Substitutions in a minibinder against a PTS EIIB domain

The binder covers a surface made of a polar, histidine-bearing loop and the helical residues beside it, where basic side chains flank a small hydrophobic patch. This surface belongs to a PTS EIIB type-3 domain-containing protein from Marinithermofilum abyssi. The structures and every reported effect on binding come from computation, not from experiment.

Target sequence: MERGNRFTAMDRPIRAAILCTMGTTSRCLAEKIQTAAGAHGIPLQISAASVAEFEEIAPELDVLLLEPQVRHHQKSFAKTAALYGLPLAVVEPRAFATMNGDRVLQQMLDLLKRDA

Starting binder, 93 residues: SIEAELERQLKKSDDAEARLARILEEVGDLLDKPGPPSEADRKEIREIIATLEKIKAFLQKNFDNFMPPVKPIIIVLIQIIESMLKDLRALLQ

Predicted starting complex, target first:
Amino acid sequence: MERGNRFTAMDRPIRAAILCTMGTTSRCLAEKIQTAAGAHGIPLQISAASVAEFEEIAPELDVLLLEPQVRHHQKSFAKTAALYGLPLAVVEPRAFATMNGDRVLQQMLDLLKRDA
Amino acid sequence: SIEAELERQLKKSDDAEARLARILEEVGDLLDKPGPPSEADRKEIREIIATLEKIKAFLQKNFDNFMPPVKPIIIVLIQIIESMLKDLRALLQ
């Protein structure tokens, strides 16, 4: 399998978003994940986006994360994400609470490995 | 020991998260239904609200008893509950 080549040998970055309702904490987390990716040499573009923006941005994404505060909408987002072949996971509440960019980066990479 | 108490409290937060995961599933199913909730659904929504309010009250009442590394996790769990309560209450309008 070519999973490592998808993460480290790609010419373009992995494109990701964290869906949120308010965005402030998720923007901070996105910055922490970006920093972690940089430290590991993983090309990544990640941002926080509102749930209202989801369908507009979905075609441009490789992976989607949900802040834990919107987890009760996970099934609805997953139905839409499936139309775009977009893997989706909820950020672990502990990782979110501690702004653990490394742990969330690992969640994201694990999700991308399963999809392959 | 401090390490043992930390692990015990992290386990308690994991257990609370697991209980919330089952409630989150039920709330998601109710929110996905088209149209206004039926009377049976309204009864279920009110019961879920009562349960969530009890869990939230417990977490808030006991907040000072959690060790500092655990407190941010408890805050996120409360925020998850508050988000569900907001959407459930709106559904009853």
């Amino acid at each position: 399998m070519e999973r490592g080549n998808r993460f480290t040998a790609m010419d373009r970055p992995i494109r990701a978003a964290i869906l949120c309702t308010m965005g402030t904490t998720s923007r901070c987390l996105a910055e922490k994940i970006q920093t972690a990716a940089g430290a590991h040499g993983i090309p990544l573009q990640i941002s926080a986006a509102s749930v209202a923006e989801f369908e507009e941005i979905a075609p441009e994404l490789d992976v989607l994360l949900l802040e834990p505060q919107v987890r009760h909408h996970q099934k609805s987002f997953a139905k839409t994400a499936a139309l775009y072949g977009l893997p989706l996971a909820v950020v672990e509440p502990r990782a979110f609470a501690t702004m653990n960019g490394d742990r969330v980066l690992q969640q994201m990479l694990d999700l991308l490995k399963r999809d392959a | 020991s401090i390490e043992a108490e930390l692990e015990r409290q992290l386990k308690k937060s994991d257990d609370a998260e697991a209980r919330l995961a089952r409630i989150l599933e039920e709330v998601g199913d109710l929110l996905d239904k088209p149209g206004p909730p039926s009377e049976a659904d309204r009864k279920e929504i009110r019961e879920i609200i009562a349960t969530l309010e009890k869990i939230k009250a417990f977490l808030q009442k006991n907040f000072d008893n959690f060790m500092p590394p655990v407190k941010p996790i408890i805050i996120v769990l409360i925020q998850i509950i508050e988000s569900m309560l907001k959407d459930l209450r709106a559904l009853l309008q």

The binder meets the target with helices 1 and 3. The target's loop supplies P68, Q69, R71, H72 and H73, and its helices supply K75, P93, R94, F96 and A97. Each design is compared with the baseline, the best design up to that point.

P72A replaces a proline in binder helix 3 that rests against the target's A97. Predicted binding is essentially unchanged. The alanine only grazes A97, while binder E25 gains contact with the target's K75. The proline ring seems dispensable here, but with nothing gained the baseline keeps it.

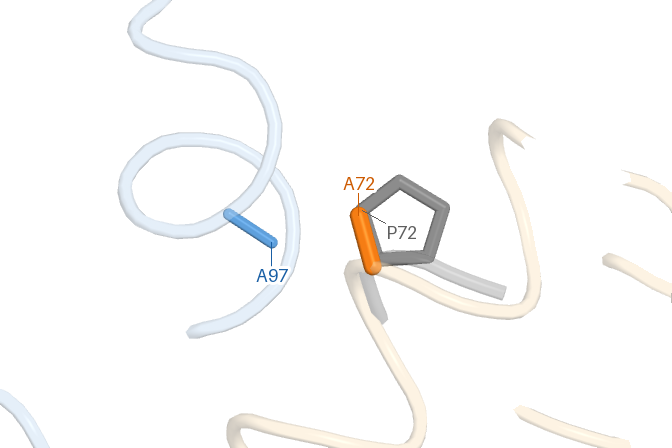
P72A beside the target's A97, with the old side chain in gray, the new one in orange and the target in blue. Throughout, dashed lines are the polar contacts of just the one model drawn; some don't hold up in repeat predictions, and the text doesn't count them.

E25D shortens a helix 1 glutamate that forms a salt bridge with the target's K75. The design is predicted to bind better and becomes the baseline. The aspartate has no persistent contact with the target, so the contacts do not explain the gain. Binder D29 also pairs with K75 in the starting design, which may make the lost bridge expendable.

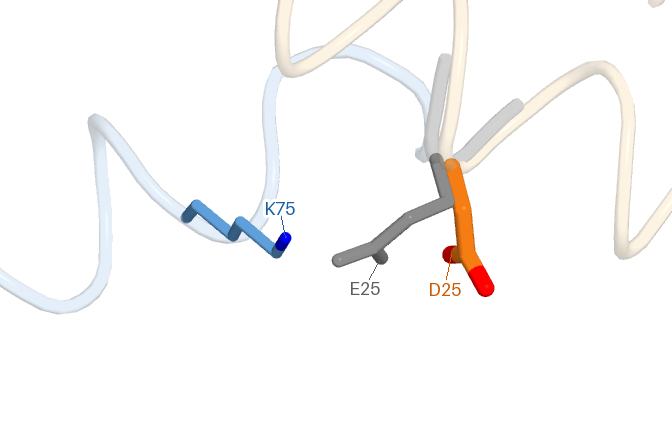
E25D with the target's K75.

G28F puts an aromatic ring in helix 1, where glycine just brushes the target's H72. The predicted effect is negative. The phenylalanine lies against the target's H72, Q74 and K75, but binder V27 loses its contact with H72. The added bulk may disturb the close fit of the helix against the loop. G28 stays.

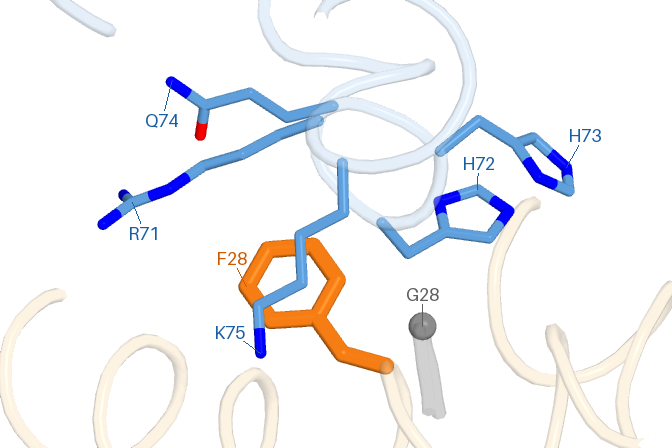
G28F with the target's R71, H72, H73, Q74 and K75.

D87F replaces a helix 3 aspartate that hydrogen-bonds to the target's H72 and H73 and also leans on H72. The substitution is predicted to destabilize the complex severely. The ring still touches H72, and binder I80 gains contact with the target's P93, but both hydrogen bonds disappear, as does the contact of binder V27 with H72. Hydrophobic contact apparently cannot replace a polar partner for these histidines.

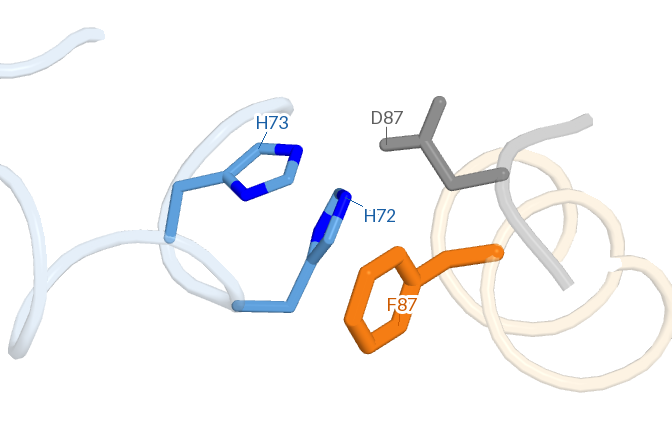
D87F with the target's H72 and H73.

Q79I removes a helix 3 glutamine that lies against the target's Q69 and hydrogen-bonds to it. This design is predicted to bind much worse. Isoleucine keeps the nonpolar contact, and binder S83 adds some of its own with Q69, but an aliphatic side chain cannot hydrogen-bond. That bond is probably the main contribution of Q79, which is retained.

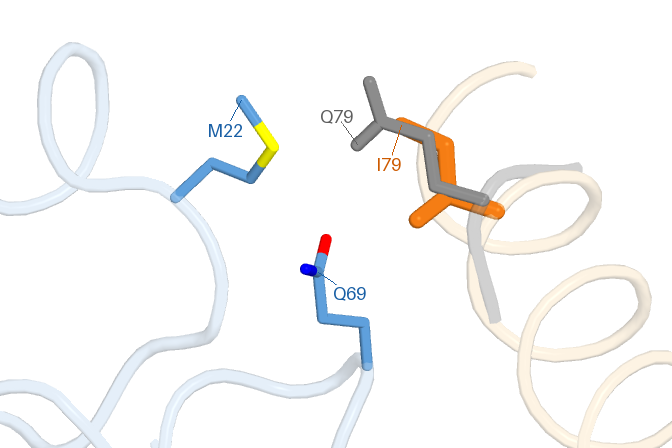
Q79I with the target's M22 and Q69.

D87E lengthens the aspartate that bonds to the target's H72 and H73, keeping its charge. The predicted effect is negative, though milder than with phenylalanine. Glutamate bonds to both histidines, but now rests on H73 instead of H72. The shorter aspartate likely places its carboxylate with better geometry and less flexibility, and it remains in the baseline.

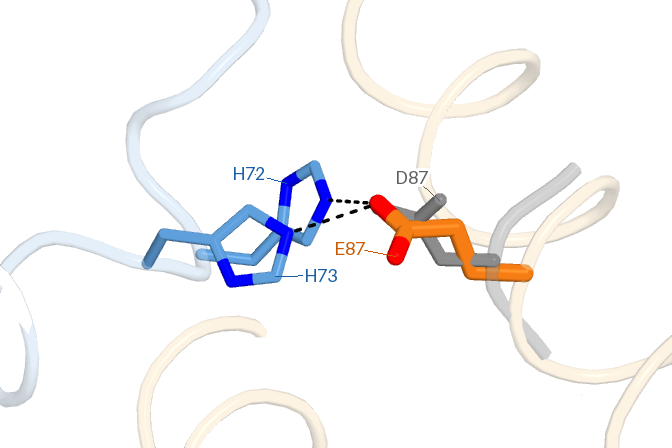
D87E with the target's H72 and H73.

S83I replaces a helix 3 serine that hydrogen-bonds to the backbone of the target's Q69. The design is predicted to bind worse and is set aside. Isoleucine contacts the target's Q69 and H72, and its neighbors shift: binder I80 gains contact with Q69, Q79 no longer rests against it, and V76 leaves the target's P68. The likely cost is a lost hydrogen bond with no polar replacement.

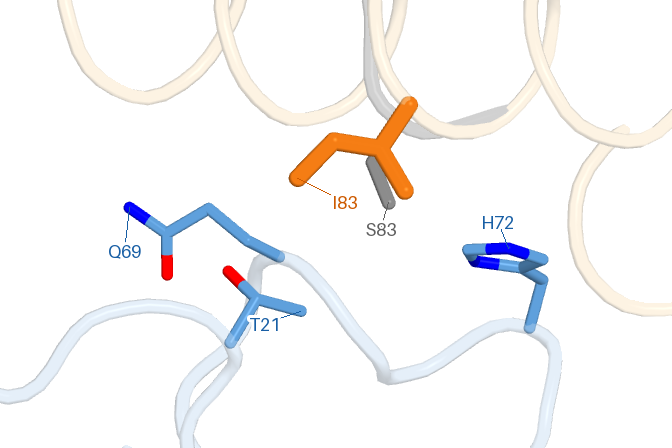
S83I with the target's T21, Q69 and H72.

V27N makes a polar residue of a helix 1 valine that sits against the target's H72. It is predicted to destabilize the complex, so valine stays. Asparagine makes no lasting contact with the target. Its amide may suit this spot poorly, and asparagine is also a weak helix former.

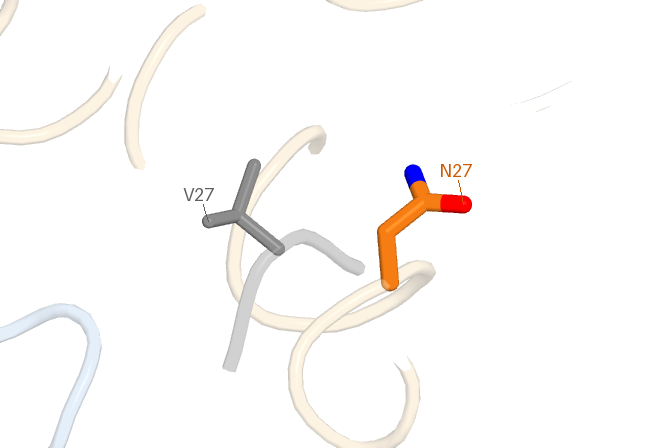
V27N, with the old binder laid onto the new pose and no target residue near enough to draw.

L77F enlarges a helix 3 leucine that has no consistent contact with the target. The predicted effect is positive, and the baseline now carries E25D and L77F. The phenylalanine makes only marginal contact with the target's P93. That seems too little to explain the gain, which might instead come from better packing within the binder.

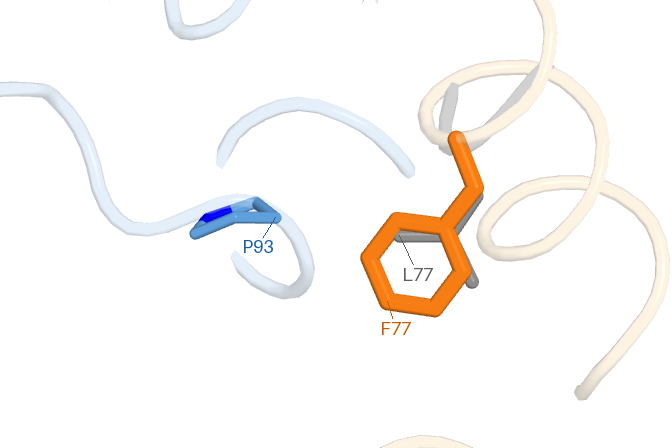
L77F with the target's P93.

L31R introduces a positive charge in helix 1, where the baseline's leucine lightly touches the target's H72 and H73. The design is predicted to bind far worse. Arginine lies against H73 and hydrogen-bonds to it, so a new bond does not guarantee a gain. A long cation may be unwelcome beside the histidines and on an already basic surface.

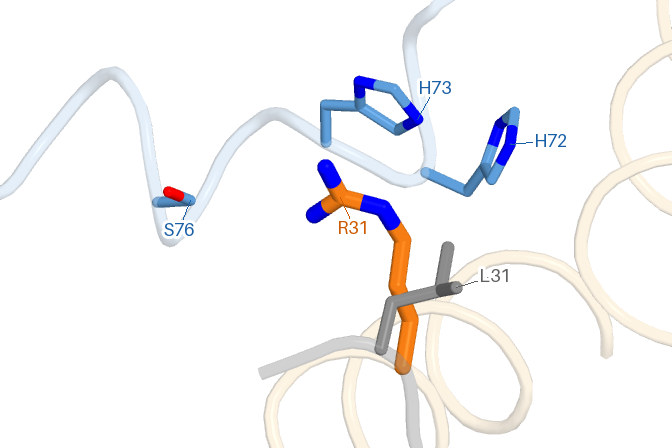
L31R with the target's H72, H73 and S76.

L31Q swaps the same leucine, at the edge of the target's H72 and H73, for a neutral polar residue. The predicted effect is negative, although less so than with arginine. Glutamine skims both histidines much as leucine does, so the contacts offer no explanation. Together the two variants suggest that hydrophobic character matters here, and L31 is kept.

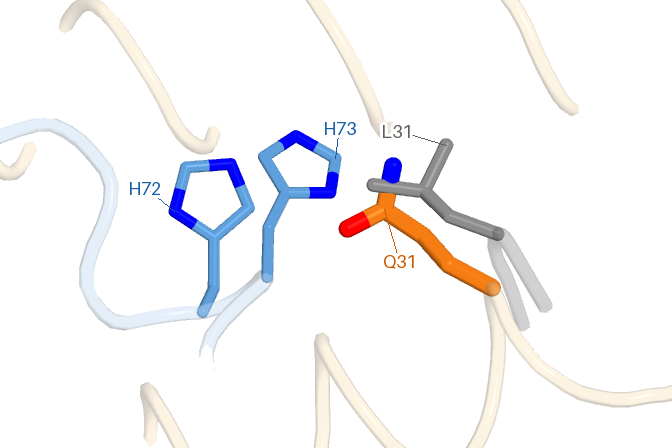
L31Q with the target's H72 and H73.

L24Q puts an amide in place of a helix 1 leucine that lies against the target's R71 and H72. It is predicted to stabilize the complex and joins E25D and L77F in the baseline. Glutamine keeps both contacts and adds a hydrogen bond to the backbone of the target's P68. Elsewhere, binder S13 bonds to the target's R94, A21 meets R71 and D25 forms a salt bridge with R71, while V76 loses contact with P68. The amide probably satisfies an exposed backbone carbonyl and helps helix 1 settle against the target.

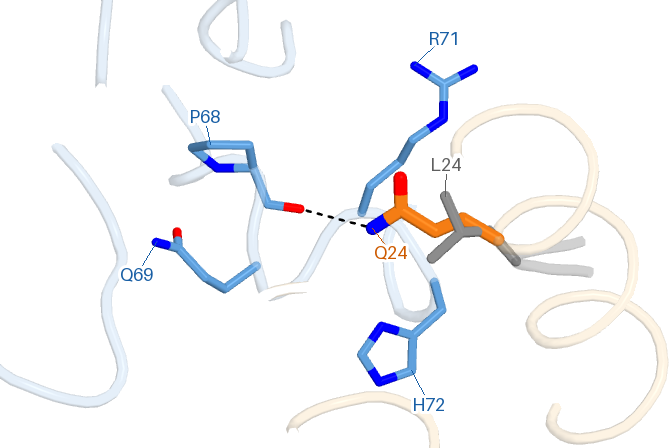
L24Q with the target's P68, Q69, R71 and H72.

V27A trims the binder valine that rests on the target's H72. The predicted effect is neutral, and the baseline stands. Alanine hardly reaches H72, so the full valine contact appears unnecessary. The earlier penalty for asparagine, although on a different baseline, more likely reflects its polarity or helix preference than the lost contact alone.

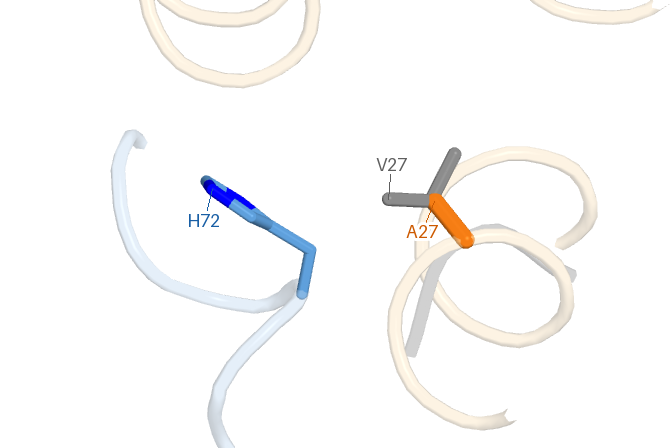
V27A with the target's H72.

S83Y places a large aromatic residue where the binder's serine touches the target's Q69 and bonds to its backbone. The design is predicted to bind about as well as the baseline and is not carried forward. Tyrosine gives up that bond but forms one with the target's T21, and contacts T21, M22, Q69 and V70. These gains may offset the loss in a way that isoleucine could not.

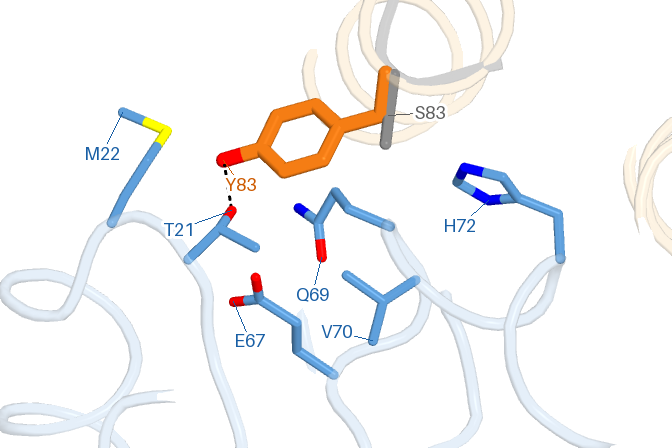
S83Y with the target's T21, M22, E67, Q69, V70 and H72.

A18K adds a charge at a helix 1 alanine with no regular target contact. Predicted binding hardly moves. The lysine does not engage the target either, which probably explains the indifference, and A18 stays.

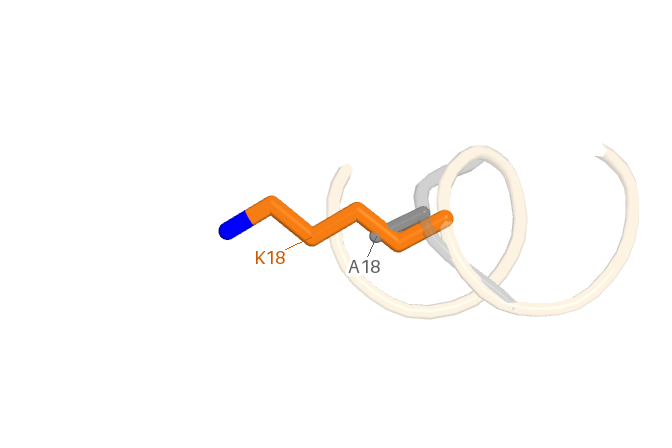
A18K, with no target residue near enough to draw.

K12F exchanges a helix 1 lysine, also without sustained target contact, for an aromatic residue. The complex is predicted to be about as stable as before, so the lysine remains. Phenylalanine finds no partner on the target, and binder L10 loses its contact with the target's R94 at no evident cost.

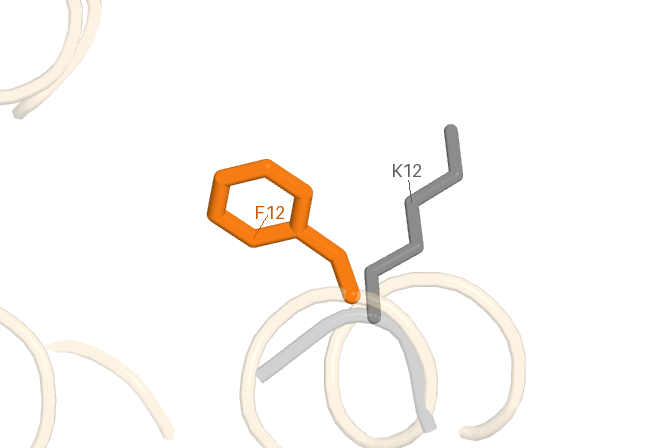
K12F, with no target residue close enough to be shown.

The best design overall carries L24Q, E25D and L77F. It is predicted to bind far better than the starting binder, and its interface is modelled with confidence.

Final binder: SIEAELERQLKKSDDAEARLARIQDEVGDLLDKPGPPSEADRKEIREIIATLEKIKAFLQKNFDNFMPPVKPIIIVFIQIIESMLKDLRALLQ

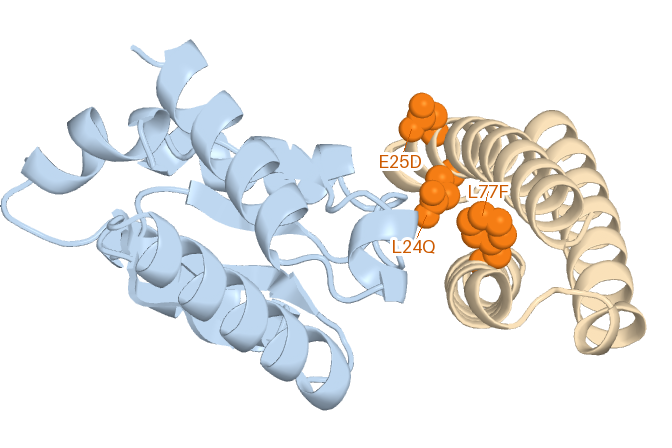
The whole final complex, with the target in pale blue, the binder in pale orange and the side chains that differ from the start as orange spheres.

Against this target, the predictions favor polar side chains of the right length along the loop. Binder D87 pairs with the target's H72 and H73, Q79 with Q69, and Q24 with the backbone of P68. Binder position 83 appears to need a hydrogen bond, from serine to the Q69 backbone or from tyrosine to T21. Around the target's H72, the predictions favor leucine at binder position 31, valine or alanine at 27, and glycine over phenylalanine at 28. They also prefer phenylalanine to leucine at 77 and aspartate to glutamate at 25.

In the final model, the binder's acidic D14, D25 and D29 meet the target's R94, R71 and K75 respectively, while binder I73 and V76 cover the patch around F96 and A97. Of these, only position 25 is varied. The changes to avoid, by these predictions, are replacing the hydrogen-bonding groups at binder positions 79, 83 and 87 with purely hydrophobic ones, lengthening D87, crowding position 28, and putting polar residues at 27 or 31, above all arginine at 31.